A minibinder against an Lrp/AsnC family transcriptional regulator

A phenylalanine on a strand is the only aromatic residue in this site on an Lrp/AsnC family transcriptional regulator from Eubacteriales. The site also takes in a helix and the loop that follows it. All structures and binding outcomes described here were predicted by computation, and none was measured.

Target sequence: MIGDKERILKLIERDVHATPEEIAVMIGKDKAYVQEILDECVQNQTILGQKTIIDWEKTERELVSAIIELKVTPQRGSGFDRISERIYQYDEISSVYLVSGGFDIAVIVEGKTVKEVALFVAEKLAPMDEVISTATHFILKKYKAEGVILNNKMEDDREVITL

Starting binder sequence: SNLTIDEQMAALKAEFADIFESLGKILARLQRKLAAAGGKNHKYWKNKVQMFKDLMASFLELYNILMGELKVKKAQ

The 76-residue binder met the target with two helices. In what follows, residues numbered above 100 belong to the target and the others to the binder. Each mutant was compared with its parent, the best design up to that point.

1. I19H replaced an isoleucine on binder helix 1 that lay against target V114 and K115. The mutant ranked far lower and was dropped. It could not be placed reliably on the target, but a polar ring probably made a poor partner for valine and the hydrocarbon stem of lysine.

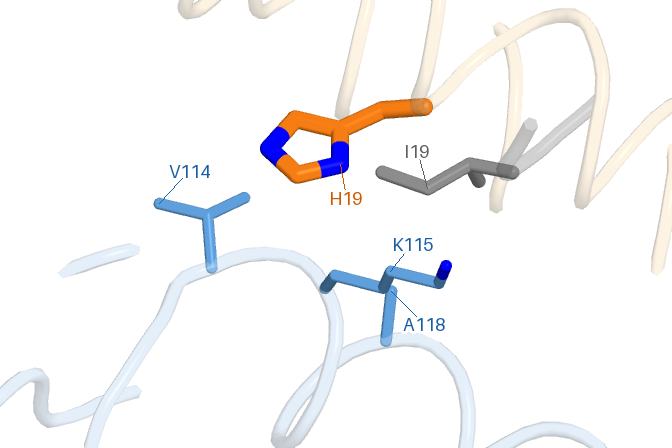
I19H near V114, K115 and A118, with the old side chain gray, the new one orange and target residues blue. In every panel, a dashed line is a polar contact in that particular model; the description keeps to bonds found in a majority of the models.

2. K48F, on helix 2, removed a lysine that rested on P127 and hydrogen-bonded to the backbone of A126, M128 and V131. It ranked lower, leaving the parent in place. No dependable pose emerged, though the likely cost was that phenylalanine's ring cannot donate hydrogen bonds to the loop's carbonyls.

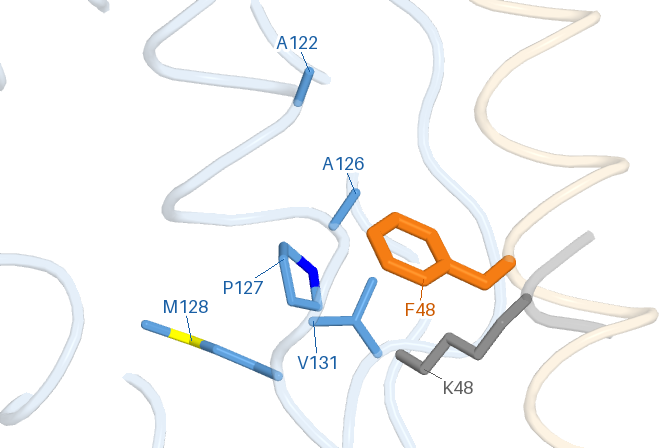
K48F beside target A126, P127, M128 and V131.

3. F16L shortened a helix 1 residue touching V114, while K48F again removed the loop-binding lysine. The pair ranked far lower and was discarded. Its pose was uncertain, but the steeper fall than with K48F alone suggested that F16 contributed in this parent.

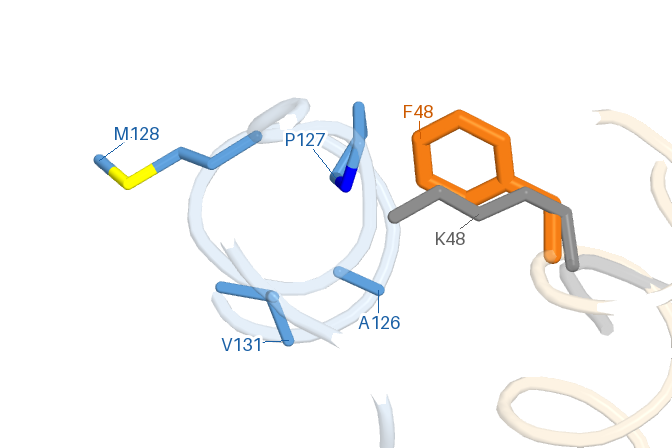
K48F, overlaid on the earlier design's pose, with target A126, P127, M128 and V131.

4. I19W put tryptophan where isoleucine had met V114 and K115. This mutant ranked far lower, and I19 stayed. With no trustworthy pose to inspect, excess bulk against the target helix was only a plausible explanation.

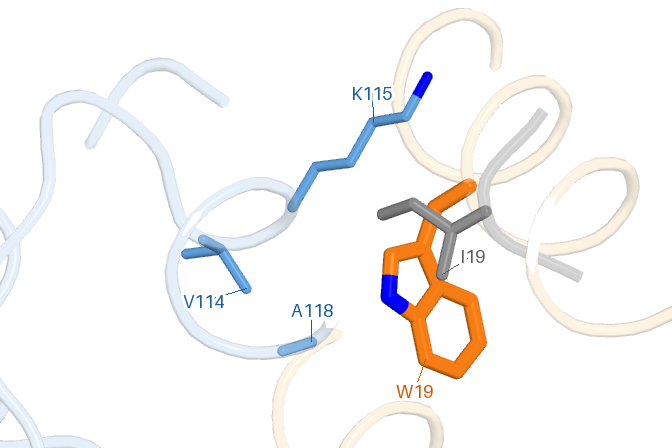
I19W facing target V114, K115 and A118.

5. F52Q exchanged a helix 2 phenylalanine, packed against A122, for glutamine. The mutant ranked far higher and became the parent. Q52 only grazed A122, and M51 lost T134, but L23 now reached A118, while N47 and S58 hydrogen-bonded to the backbone of I132 and T136, respectively. The ring had probably propped the binder away from the target.

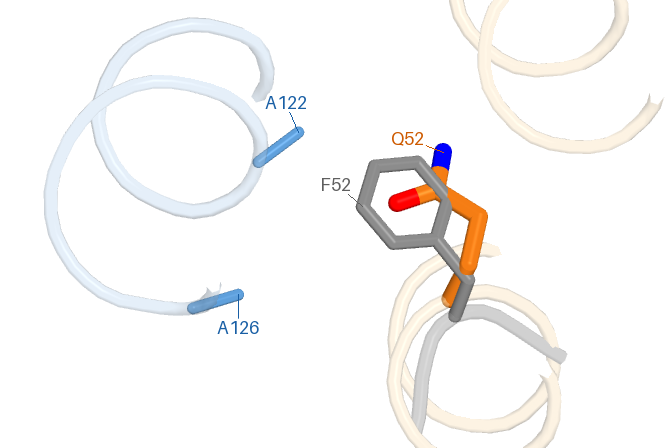
F52Q next to target A122 and A126.

6. Y44F and N47D altered two helix 2 residues that hydrogen-bonded to D129 and the I132 backbone, respectively. The ranking hardly moved, and neither edit was kept. F44 leaned on D129, D47 scarcely reached I132, and K48 gained packing against A126 and P127. The two hydrogen bonds appeared dispensable, or their loss was offset.

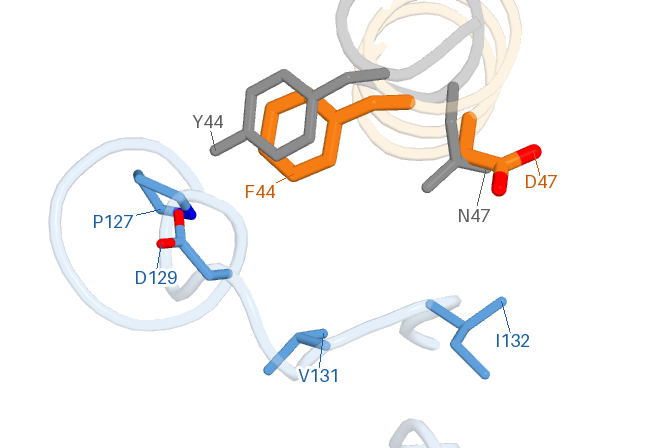
Y44F and N47D with target P127, D129, V131 and I132.

7. Y44K replaced the tyrosine bonded to D129, and E69K reversed a helix 2 charge that had no lasting target contact. The mutant ranked about level with the parent, which was retained. K44 formed a salt bridge to D129, K69 brushed I161, K48 gained P127 and M51 lost A126. The ion pair perhaps did little more than replace the hydrogen bond.

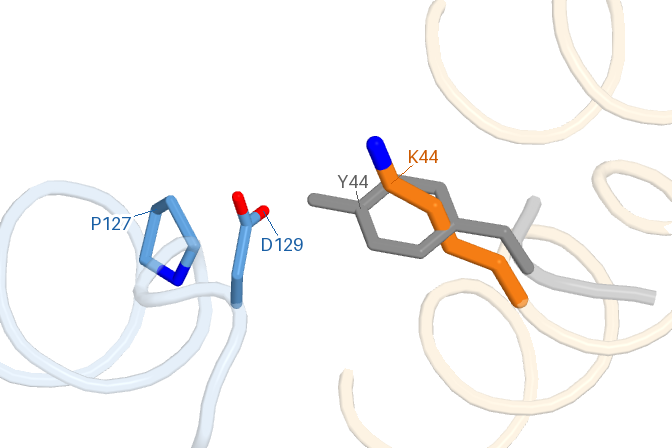
Y44K near target P127 and D129.

8. N47Q lengthened the residue bonded to the I132 backbone, and F59V shrank a helix 2 side chain touching V114, A118 and F138. Together they ranked higher, and both were carried forward. Q47 lay against I132, and V59 kept only F138. Meanwhile L55 gained packing on A118 and T136, as did S58 on T136. The helix seemed to seat more closely, although this mutant alone could not apportion the credit.

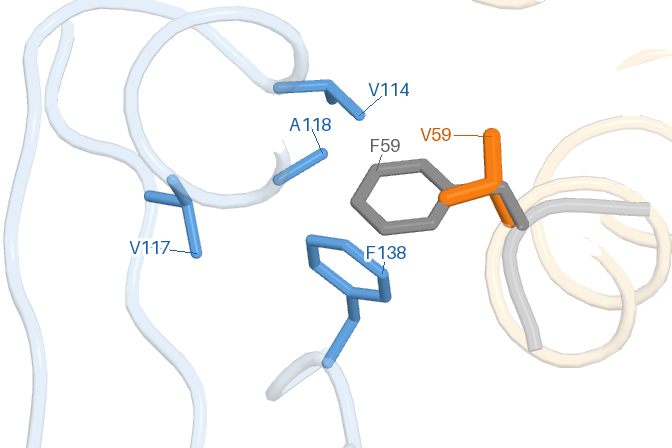
F59V among target V114, V117, A118 and F138.

9. S22D placed a carboxylate on helix 1, where serine had only skimmed K115 and L119. The rank was essentially unchanged, so serine remained. D22 made a salt bridge with K115, which may have added little because binder D18 already paired with that lysine.

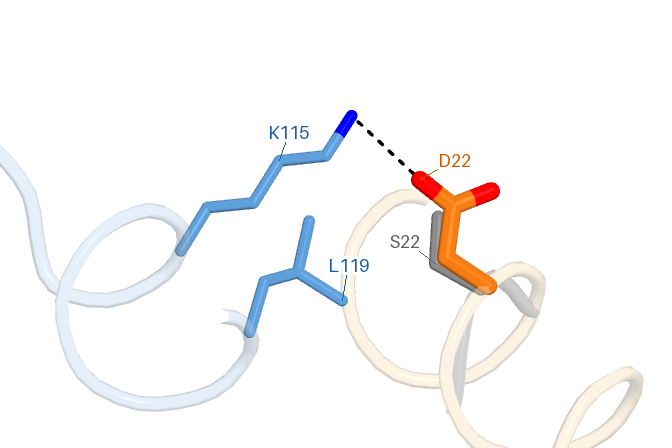
S22D beside target K115 and L119.

10. F16I removed the aromatic ring resting on V114. The result was a near tie, and the edit was not adopted. I16 made no persistent contact, but binder Y63 now met V114 and E69 met I161. Other side chains could apparently compensate for F16 in this parent.

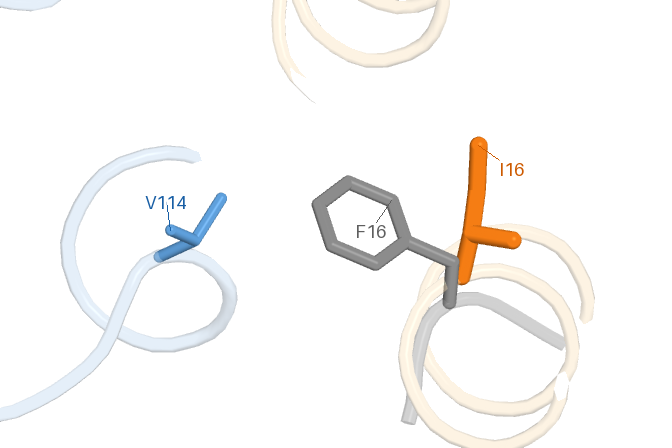
F16I with target V114.

11. K48F removed the lysine's three-way hold on the loop backbone, and M51Q changed a helix 2 methionine lying across A126, V131, I132 and S133. The mutant ranked lower and was set aside. F48 touched only P127, while Q51 bonded to the A126 backbone and packed on A126 and S133 but lost V131 and I132. Missing hydrogen bonds and reduced nonpolar contact could both have contributed.

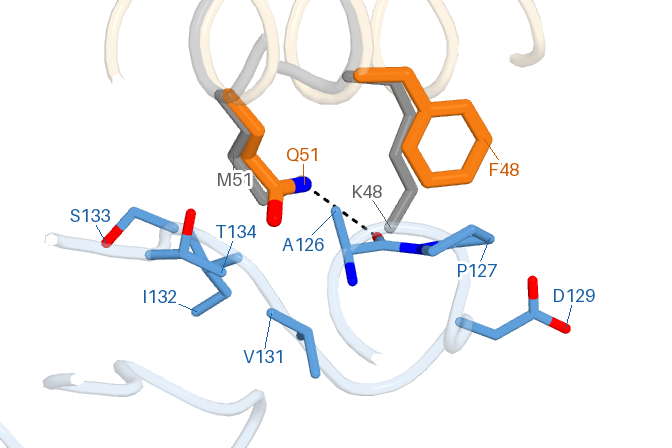
M51Q and K48F with target A126, P127, V131, I132 and S133.

12. S22N changed the serine at the fringe of K115 and L119, and M51R put a charge where methionine covered A126, V131, I132 and S133. This pair ranked far lower and was rejected. N22 stayed peripheral. R51 preserved the packing and bonded to the backbone of A126 and V131, but K48 lost its usual hydrogen bonds and turned to the P127 backbone. Arginine probably competed with lysine for the loop, though it was not tested alone.

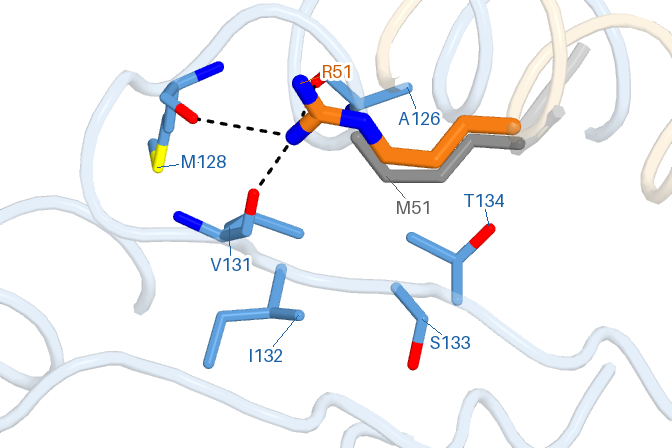
M51R with target A126, M128, V131, I132 and S133.

13. V59F restored the original phenylalanine where valine touched only F138. The reversal ranked far lower, so valine stayed. The ring reached V114 and A118 as well as F138, yet packing was lost between M51 and V131, L55 and A118, and S58 and T136. This single edit isolated position 59: a large residue apparently made its own contacts at the expense of the rest of the helix.

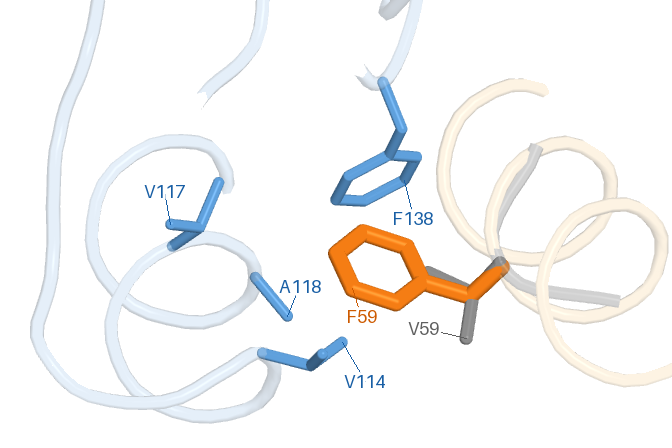
V59F among target V114, V117, A118 and F138.

14. D18Y replaced the helix 1 aspartate salt-bridged to K115, and S58H enlarged the serine that packed on T136 and bonded to its backbone. The mutant ranked lower and went no further. Y18 packed on and hydrogen-bonded to K115, while H58 kept both T136 interactions and added A135. Either the lost charge pairing or the extra bulk near the strand might have been responsible.

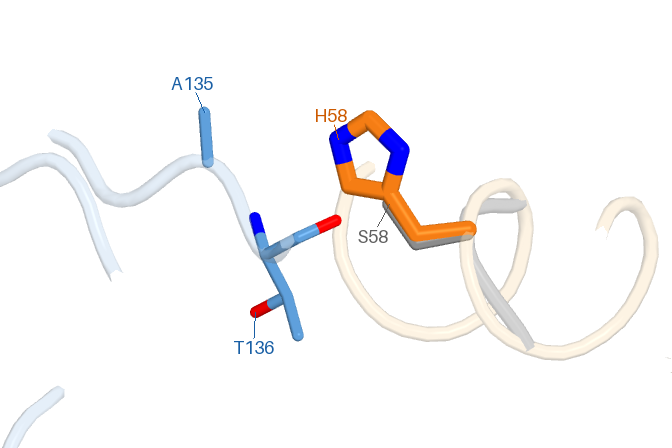
S58H next to target A135 and T136.

15. I19V trimmed the isoleucine against V114 and K115, and Q47N shortened the glutamine on I132. The ranking was much the same, and the parent stood. V19 held only K115, and N47 made slight contact with I132. Valine may have been tolerated because, unlike histidine or tryptophan, it kept position 19 compact and aliphatic.

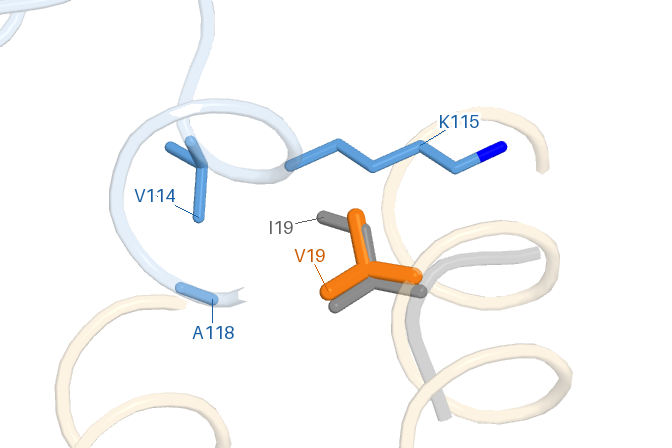
I19V facing target V114, K115 and A118.

16. F16L and I26M changed helix 1 residues touching V114 and E123, respectively. The mutant ranked roughly even with the parent and was not retained. L16 lost steady contact and Y63 picked up V114, while M26 met both A122 and E123 and L23 lost A118. These small gains and losses may have cancelled.

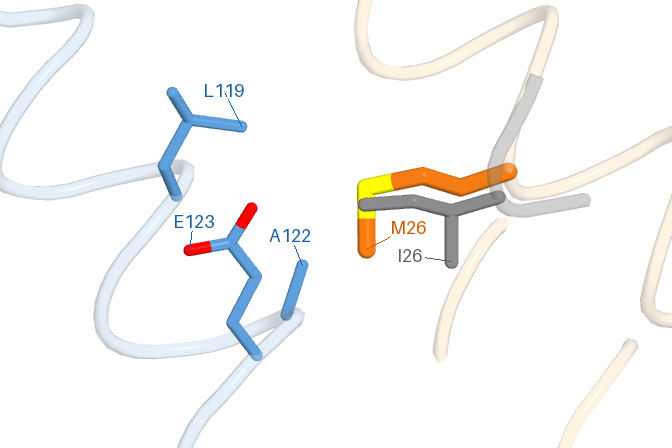
I26M near target L119, A122 and E123.

17. Y44K and Q47N replaced the partners of D129 and I132, respectively. No appreciable change in rank followed, and neither was kept. Both new side chains only grazed those partners, and K48 lost its bond to V131. The salt bridge of mutant 7 did not recur, suggesting that it was not a firm feature of the interface.

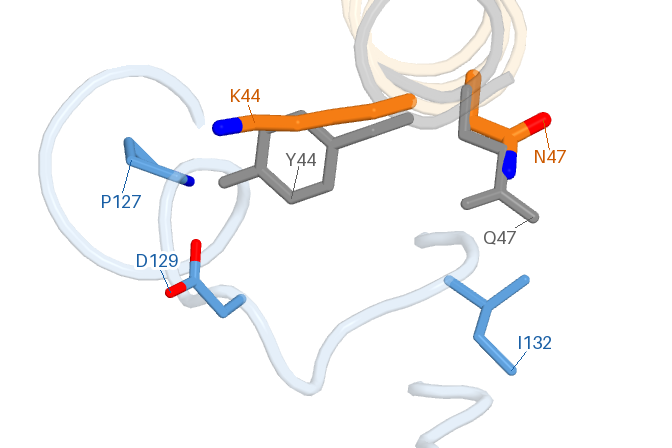
Y44K and Q47N with target P127, D129 and I132.

18. I19Y and L62Y introduced tyrosines on helices 1 and 2, where isoleucine met V114 and K115 and leucine met V114 and F138. The mutant ranked lower and was dropped. Both rings preserved those contacts, Y62 added L140, and V59 reached V114, so lost contacts did not explain the fall. Crowding would fit the earlier rings at position 19, but the two edits were not separated.

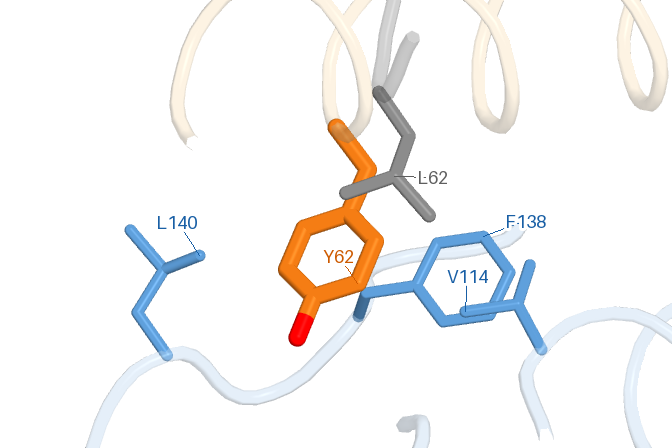
L62Y beside target V114, F138 and L140.

19. Y44H substituted histidine for the tyrosine hydrogen-bonded to D129. It ranked about the same, and tyrosine was retained. H44 hardly reached D129, further evidence that this contact added little to predicted binding.

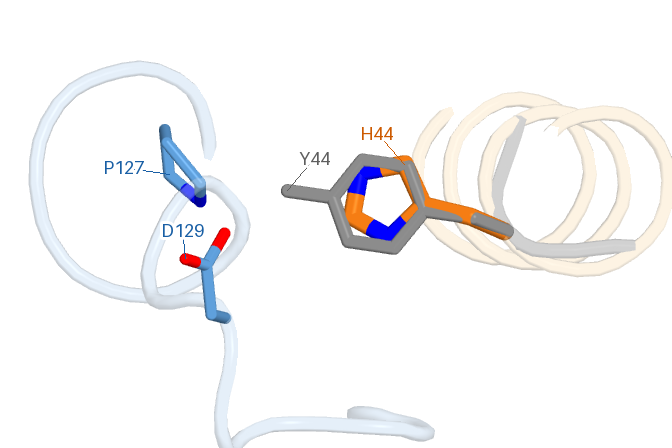
Y44H near target P127 and D129.

The best design overall was mutant 8, carrying N47Q, F52Q and F59V. It ranked far higher than the start, and its interface was predicted with confidence.

Final binder sequence: SNLTIDEQMAALKAEFADIFESLGKILARLQRKLAAAGGKNHKYWKQKVQMQKDLMASVLELYNILMGELKVKKAQ

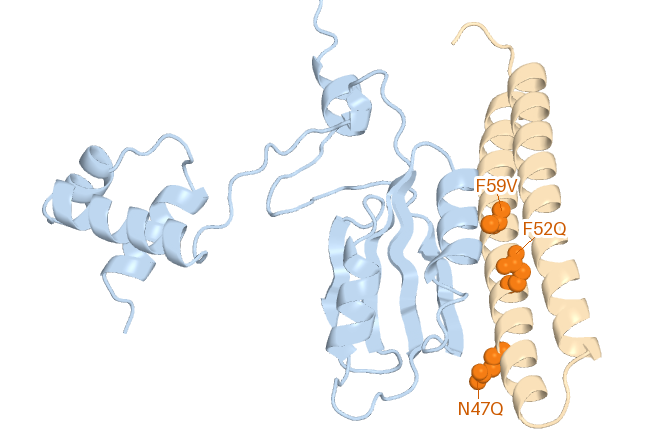
The final complex, with the target pale blue, the binder pale orange and side chains that differ from the start as orange spheres.

The predictions favored a binder whose second helix lay close along the target. K48 supplied a hydrogen-bond donor to the loop backbone at A126, M128 and V131, with a flexible, nonpolar M51 beside it. L55 covered A118, V121, A122 and T136, and the small S58 reached the T136 backbone. Aliphatic V59, L62 and I65 covered the patch formed by V114, F138 and L140. On helix 1, position 19 was best served by isoleucine or valine, next to an acidic D18 paired with K115. Positions 22, 44 and 47 tolerated substitution, as did 16 and 26 in the best design.

Above all, the predictions favored less bulk at positions 52 and 59, where glutamine and valine each ranked far higher than phenylalanine despite touching less of the target. They disfavored rings at 19 and 48 and, on the weaker evidence of paired edits, polar or charged replacements at 51 and larger residues at 18, 58 and 62. Added contacts were generally a poor trade when they disturbed those of neighboring residues.